# Computational notebook: a two-helix minibinder against NapD

The target is the bacterial chaperone NapD. The binder is a 72-residue minibinder, whose two helices both face the target. Every structure and binding outcome here is a computed estimate from predicted interfaces; none has been measured.

Target, NapD: MNISSIVVKTRPEHLDAVKASLAGVDLCDLHFSDELGRIVVTVEGTDDADETAKLKIIQALPHVIGADFSYTYSGDEQE

Starting binder: NEEEFEAVREFIREQFEKEGPQLQQFSAQLKAAAEDDEEAEEIVNEILDQMLEQMLAQIGRAVQLIKELASQ

Here is the predicted structure of the unmutated complex.
């Protein structure tokens, strides 16, 4: 299982709407946002493919300008 | 294990609670200072993106260190 951070960018006027949409994404926690429309979330996934699927869901959310992984905090050796 | 993952989640949350408000305040100050100056706005955006990336990197390294210490 992995935990990764994603930087999500949106326009400032849509920040609250994007935050609400992110709350609906499974295993996605919001940690930071600012007046520039930058948001940092973490996502948890069973593997790289699962996390990539969640990134694509986030990229497709309304008003999301972009989203990219920043850091992965691996836990895959703790089975 | 489940306890280790919860500790990582809590540590990440704590780091953002500690570091986030200062970056938010700094972001607002620089944005206001650069208002109506096209060149300054570009510089401010670059600085703030770099600061966010540095904060994320510091948290990442700290999490990695904690995981390594817990595995000893």
């Amino acid at each position: 299982m992995n935990i990764s951070s994603i930087v999500v960018k949106t326009r400032p006027e849509h920040l609250d709407a994007v935050k609400a949409s992110l709350a609906g994404v499974d295993l996605c926690d919001l940690h930071f946002s600012d007046e520039l429309g930058r948001i940092v979330v973490t996502v948890e996934g069973t593997d790289d493919a699962d996390e990539t699927a969640k990134l694509k869901i986030i990229q497709a959310l309304p008003h999301v300008i972009g989203a990219d992984f920043s850091y992965t905090y691996s836990g895959d050796e703790q089975e | 294990n489940e306890e280790e993952f919860e500790a990582v989640r809590e540590f990440i949350r704590e780091q953002f609670e500690k570091e986030g408000p200062q970056l938010q305040q700094f972001s607002a100050q620089l944005k206001a200072a650069a208002e109506d100056d096209e060149e300054a706005e570009e510089i401010v955006n670059e600085i703030l993106d770099q600061m966010l990336e540095q904060m994320l990197a510091q948290i990442g390294r700290a999490v990695q260190l904690i995981k390594e210490l817990a595995s000893q």

The site is largely a strand surface on the target. I3, F32, V40, Y71 and Y73 offer nonpolar or aromatic surface, with L36 in a nearby loop. Charges sit among them: K9 and R38 are positive, E44 negative. In the starting model, binder helix 1 runs from F5 near target M1 and I3 to K31 near target L36. Helix 2 places L52 and L56 on target V40, and V63 on target Y73.

Each mutant is compared with the parent, the best design so far.

## Mutant 1: positions 2 and 49

The edits are E to R at position 2, near the start of helix 1, and D to E at position 49 in helix 2. E2 has no steady target contact; D49 forms salt bridges with target K9 and R38.

The predicted effect is positive, and this mutant becomes the parent. R2 still touches nothing steadily, and E49 keeps only the K9 bridge. Elsewhere, binder F5 gains target N2 and E44, and binder R13 bridges target D29. These gains may help, but the two edits' shares cannot be separated.

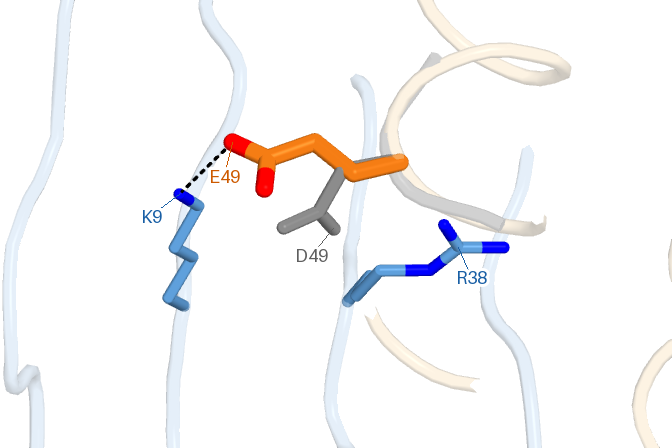
D to E at position 49, near target K9 and R38; old side chain gray, new one orange, target residues blue. Here and below, any dashes link polar atoms that lie close in one sampled model; the description keeps to bonds found in a majority of the models.

## Mutant 2: position 64

The edit is Q to N at position 64, late in helix 2, where Q64 hydrogen-bonds to target Q78.

The predicted effect is neutral, so the parent stays. N64 hydrogen-bonds to target Y71 instead, while binder S27 loses its hydrogen bonds to target D34 and R38. One polar contact replacing another at position 64 plausibly changes little.

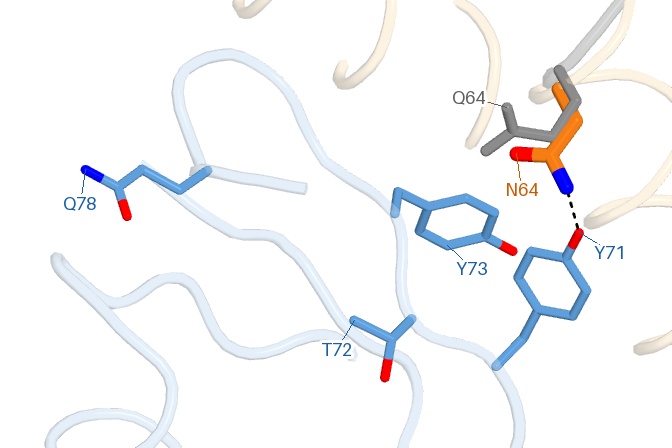
Q to N at position 64, with target Y71, T72, Y73 and Q78.

## Mutant 3: positions 9 and 59

The edits are R to F at position 9 in helix 1 and I to L at position 59 in helix 2. R9 forms a salt bridge with target E44; I59 only grazes target Y73.

The predicted effect is strongly negative, and the parent is kept. The model no longer settles on a trustworthy placement, so there are no new contacts to read. Phenylalanine cannot pair with E44's charge, a likely factor, though the edits were made together.

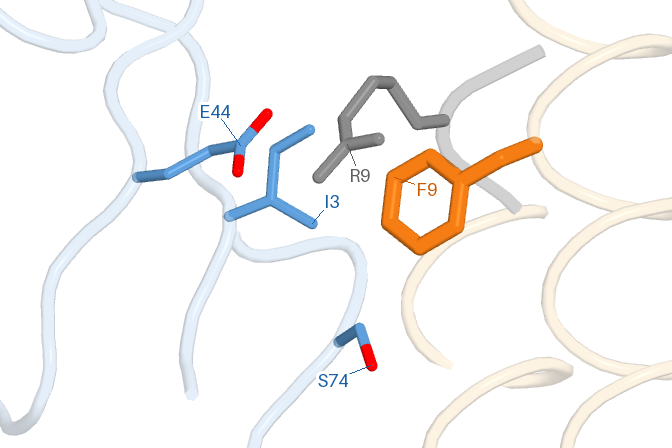
R to F at position 9, laid onto the earlier design's pose, with target I3, E44 and S74.

## Mutant 4: positions 23 and 55

The edits are L to V at position 23 in helix 1 and M to N at position 55 in helix 2. Both old side chains meet target F32, L23 firmly and M55 lightly.

Again the predicted effect is strongly negative; the parent stands. No reliable pose emerges. Both edits shrink the nonpolar surface available to F32, which may be the problem, but neither can be blamed alone.

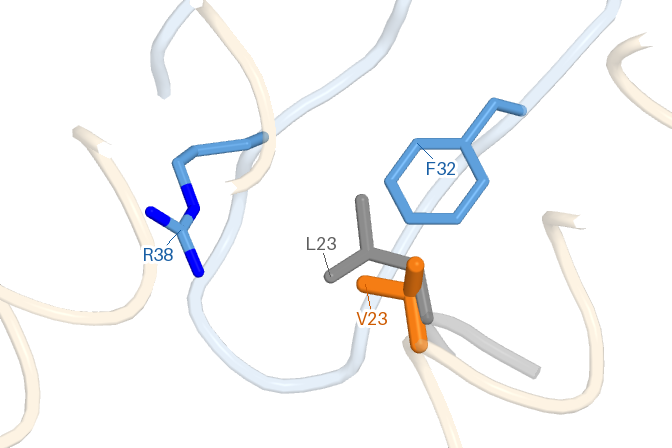
L to V at position 23, with target F32 and R38.

## Mutant 5: position 5

The edit is F to N at position 5, near the start of helix 1. F5 lies against target M1, N2, I3 and E44.

The predicted effect is negative, leaving the parent in place. N5 keeps I3 and E44, adding a hydrogen bond to E44, but loses M1 and N2. Binder V8 and I12 pick up some contacts nearby, while S27 loses R38. The likely cost is the large nonpolar ring, which asparagine does not replace.

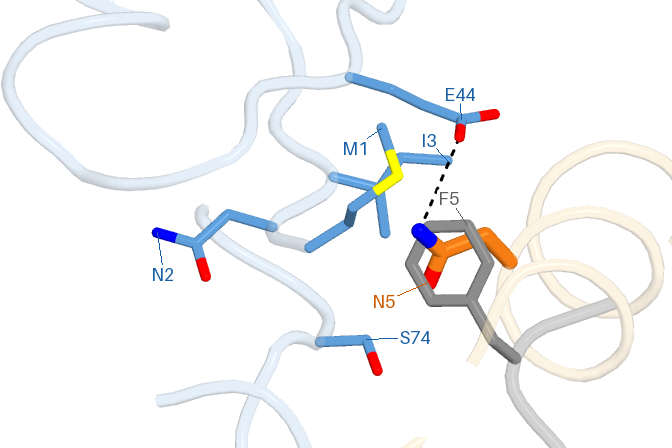
F to N at position 5, with target M1, N2, I3, E44 and S74.

## Mutant 6: position 27

The edit is S to D at position 27, late in helix 1. S27 hydrogen-bonds to both target D34 and R38.

For this mutant the predicted effect is negative, and the parent remains. D27 gains a salt bridge with R38 but sits close to D34, another acid. Repulsion between the two negative charges probably offsets the new bridge.

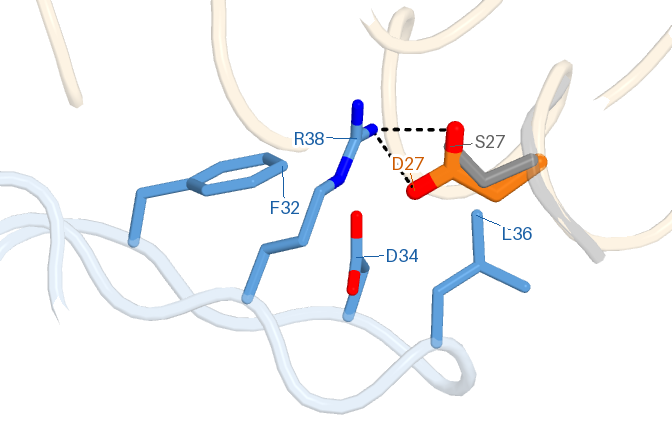
S to D at position 27, with target F32, D34, L36 and R38.

## Mutant 7: position 16

The edit is F to Y at position 16, midway along helix 1. F16 rests on target H31, F32 and V40.

The predicted effect is negative; the parent does not change. Y16 holds H31 and V40 but loses F32, and the R13–D29 bridge and S27–R38 hydrogen bond also disappear. The added hydroxyl may suit this largely nonpolar spot poorly.

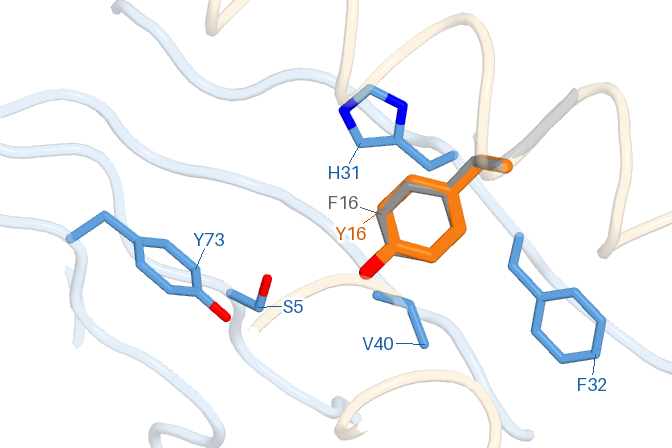
F to Y at position 16, with target S5, H31, F32, V40 and Y73.

## Mutant 8: position 20

The edit is G to W at position 20 in helix 1, where the glycine lightly touches target F32.

The predicted effect is strongly negative, and the parent is retained. The model finds no dependable placement. Tryptophan is far larger than glycine, so crowding is the probable reason.

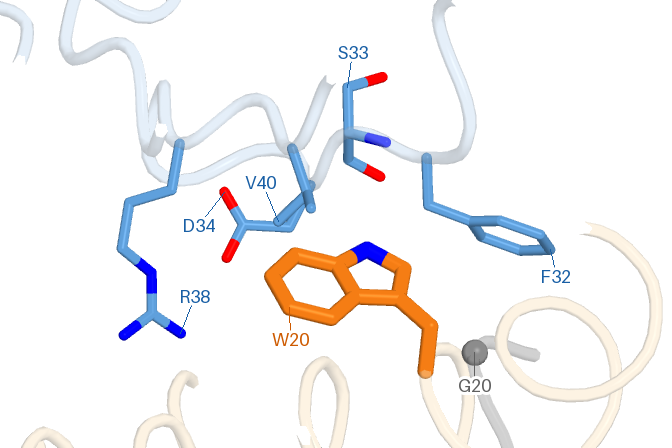
G to W at position 20, with target F32, S33, D34, R38 and V40.

## Mutant 9: positions 64 and 67

The edits are Q to P at position 64 and K to D at position 67, both late in helix 2. Q64 hydrogen-bonds to target Q78; K67 makes light contact with target S74, G75 and Q78.

The predicted effect is negative, so the parent carries on. P64 has no steady contact, while D67 touches and hydrogen-bonds to target Y73. Binder I12 loses Y73, and S27 loses both its hydrogen bonds. Proline tends to disrupt helices, a possible cause, though the charge reversal at 67 is not ruled out.

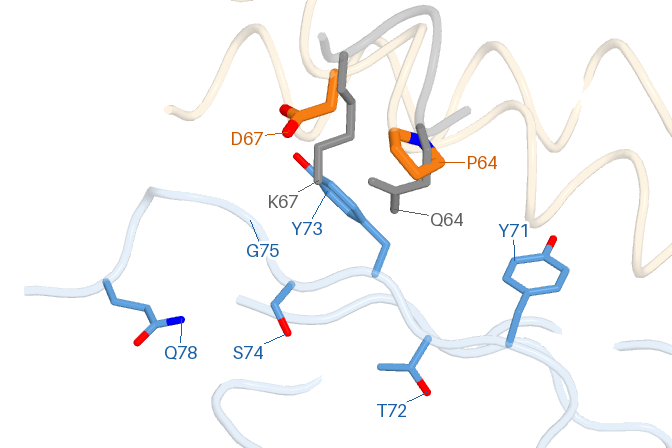
Q to P at position 64 and K to D at position 67, with target Y71, T72, Y73, S74, G75 and Q78.

## Mutant 10: positions 31 and 55

The edits are K to H at position 31, late in helix 1, and M to Q at position 55 in helix 2. K31's side chain hydrogen-bonds to the backbone of target E35 and lies along E35 and L36; M55 lightly touches target F32.

The predicted effect is strongly negative, and the parent holds. The new histidine only grazes E35, and Q55 has no steady contact. Binder E4 and F5 gain target Y73, but I12 loses it. Shorter reach at 31 and lost nonpolar character at 55 may both contribute; the pair cannot be split.

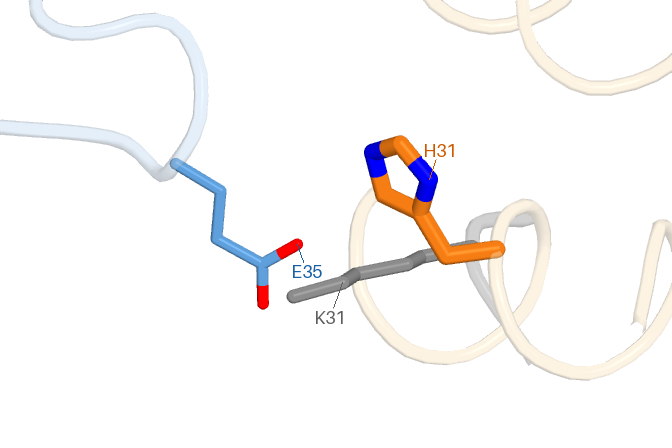
K to H at position 31, the old binder laid onto the new pose, with target E35.

## Mutant 11: position 49

The edit is E to L at position 49 in helix 2, where E49 bridges target K9.

The predicted effect is negative; the parent is unchanged. L49 still lies against K9, but without a salt bridge. The R13–D29 bridge and both S27 hydrogen bonds also go. Leucine cannot answer the lysine's positive charge, the likeliest reason.

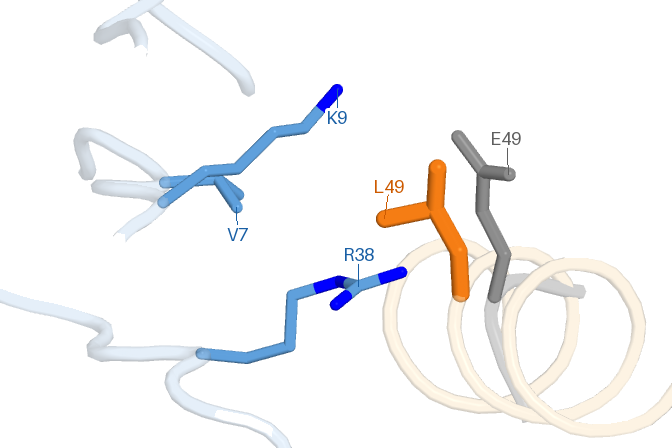
E to L at position 49, with target V7, K9 and R38.

## Mutant 12: positions 9 and 60

The edits are R to A at position 9 in helix 1 and G to A at position 60 in helix 2. R9 bridges target E44, while G60 only brushes target Y71 and Y73.

The predicted effect is strongly negative, and the parent stays. No confident placement results. Alanine removes the charge facing E44, which may matter most, but this mutant alone cannot show that.

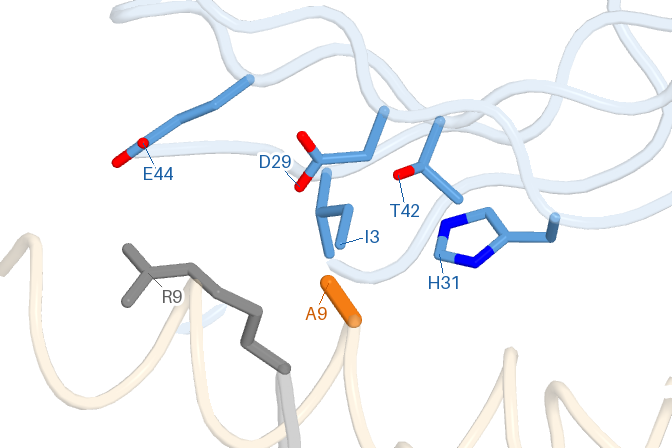
R to A at position 9, with target I3, D29, H31, T42 and E44.

## Mutant 13: position 4

The edit is E to Y at position 4, near the start of helix 1. E4 has no steady target contact.

The predicted effect is negative, so the parent persists. Y4 just grazes target Y73 and S74, while S27, far along the helix, loses its hydrogen bonds to D34 and R38. The contacts do not explain how one change leads to the other.

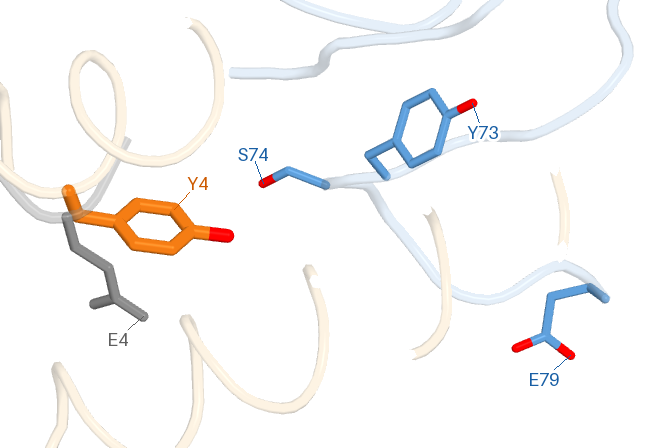
E to Y at position 4, with target Y73, S74 and E79.

## Mutant 14: positions 5 and 56

The edits are F to L at position 5 in helix 1 and L to H at position 56 in helix 2. F5 covers target M1, N2, I3 and E44; L56 rests on target V40.

The predicted effect is strongly negative, and the parent is kept. L5 reaches only M1 and Y73. H56 keeps V40 and adds contact and a hydrogen bond with S70. Binder I12 trades Y73 for T42, R13 loses D29, and S27 loses D34. Losing the aromatic ring at 5 and adding polarity at 56 are both plausible causes.

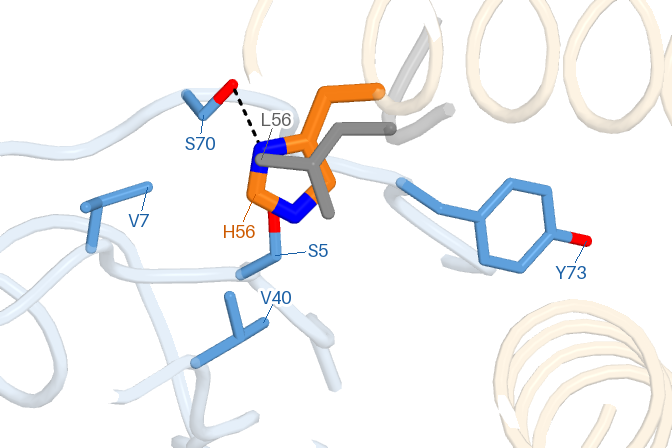
L to H at position 56, with target S5, V7, V40, S70 and Y73.

## Mutant 15: position 60

The edit is G to A at position 60 in helix 2, now on its own. G60 only brushes target Y71 and Y73.

The predicted effect is positive, and this mutant becomes the parent. A60 lies firmly against both tyrosines, and K67's side chain hydrogen-bonds to the backbone of Y73, although R13 loses D29. The extra methyl probably adds useful nonpolar contact. Since this edit alone helps, the loss in mutant 12 points to R9A.

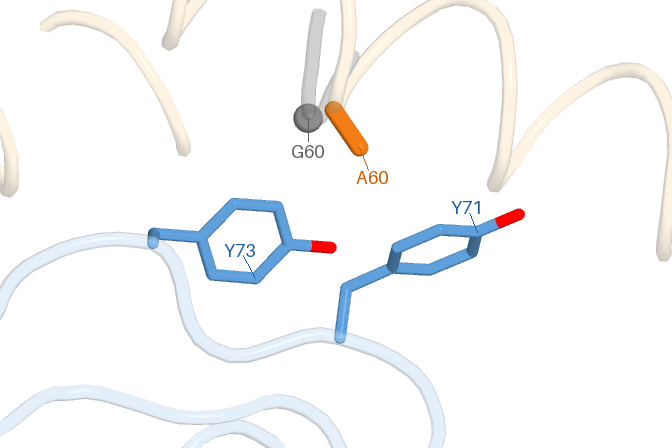
G to A at position 60, with target Y71 and Y73.

## Mutant 16: positions 8 and 41

The edits are V to I at position 8 in helix 1 and E to M at position 41 in helix 2. V8 lightly touches target I3, Y73 and S74; E41 has no steady contact.

The predicted effect is positive, making this the new parent. I8 grazes only S74, and M41 grazes L36. These slight contacts do not explain the gain, and the edits' shares remain unknown.

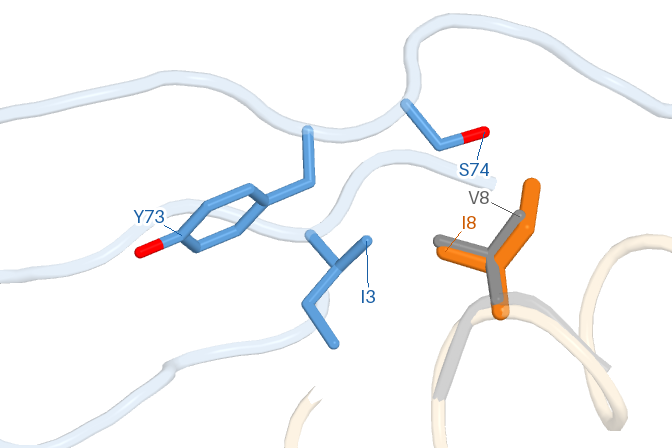
V to I at position 8, with target I3, Y73 and S74.

## Mutant 17: positions 5 and 17

The edits are F to Y at position 5 and E to D at position 17, both in helix 1. F5 covers target M1, N2, I3, E44 and S74; E17 has no steady contact.

The predicted effect is neutral, and the parent stays. Y5 keeps M1, I3 and E44, adding a hydrogen bond to E44, but loses N2 and S74. D17 remains without contact. Keeping an aromatic ring at 5 probably preserves most of what matters there.

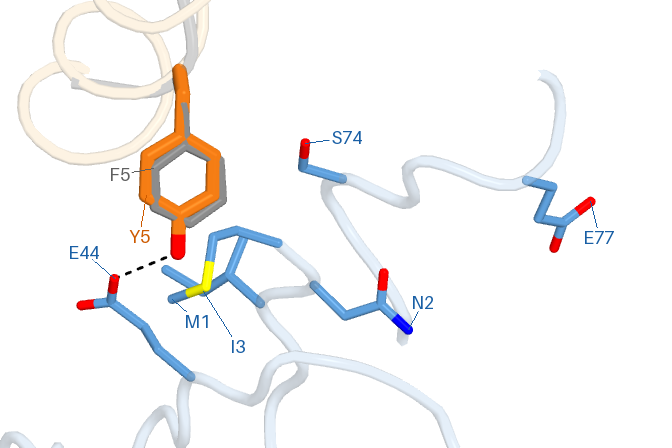
F to Y at position 5, with target M1, N2, I3, E44, S74 and E77.

## Mutant 18: positions 24 and 36

The edits are Q to E at position 24 in helix 1 and D to G at position 36 in the loop. Q24's side chain hydrogen-bonds to the backbone of target S33; D36 has no steady contact.

The predicted effect is strongly negative, so the parent remains. The pose is no longer dependable. A new negative charge at 24 may be unwelcome, but the loop edit could also contribute.

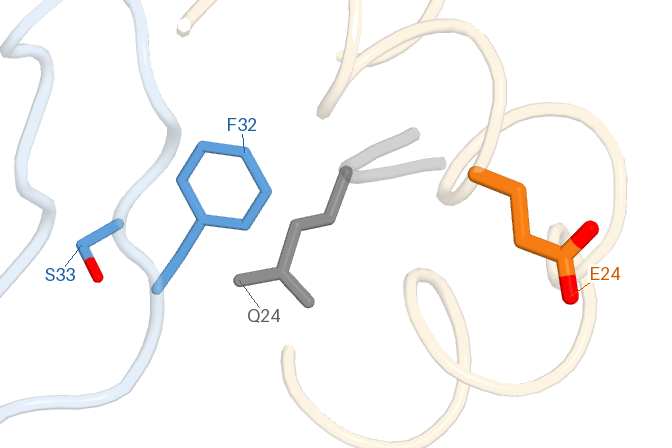
Q to E at position 24, laid onto the earlier design's pose, with target F32 and S33.

## Final design

The parent from mutant 16 is the overall best, with a predicted effect far better than the start's. It carries E2R, V8I, E41M, D49E and G60A.

Final binder: NREEFEAIREFIREQFEKEGPQLQQFSAQLKAAAEDDEEAMEIVNEILEQMLEQMLAQIARAVQLIKELASQ

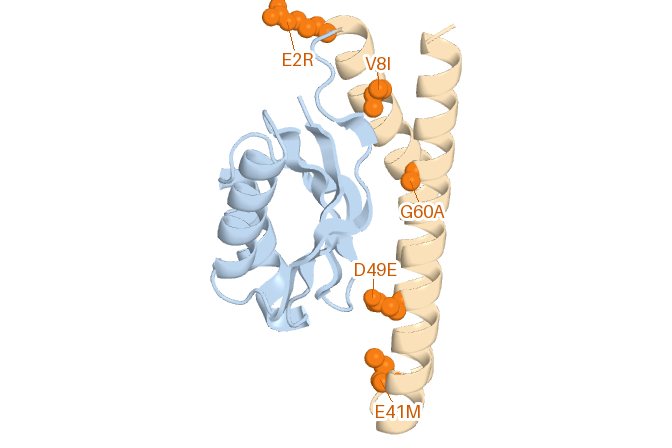
The whole final complex, target pale blue and binder pale orange, with side chains changed from the start as orange spheres.

## What this target wants from a binder

The predictions favor nonpolar side chains across the central strands. F16, L23, L52, M55 and L56 cover target H31, F32, R38, V40 and Y71 between them. A hydroxyl at 16 is unfavorable; smaller or polar replacements at 23, 55 and 56 appear only in losing pairs, so their individual costs stay uncertain. Position 5 favors an aromatic ring by target M1 and I3: asparagine is worse, tyrosine roughly holds, and leucine was tested only alongside another edit.

Charges should match. Arginine at 9 suits target E44, and an acid at 49 suits target K9, where leucine does worse. At 27, small, neutral serine serves both D34 and R38 better than aspartate. Q24 and K31 are worth keeping for their hydrogen bonds to the target's backbone, though their replacements were tested only in pairs.

Size needs local judgment: alanine at 60 helps beside Y71 and Y73, whereas tryptophan at 20 is strongly disfavored beside F32. Best avoided are bulk at 20, an added acid near D34, and the loss of charge at 9 or 49.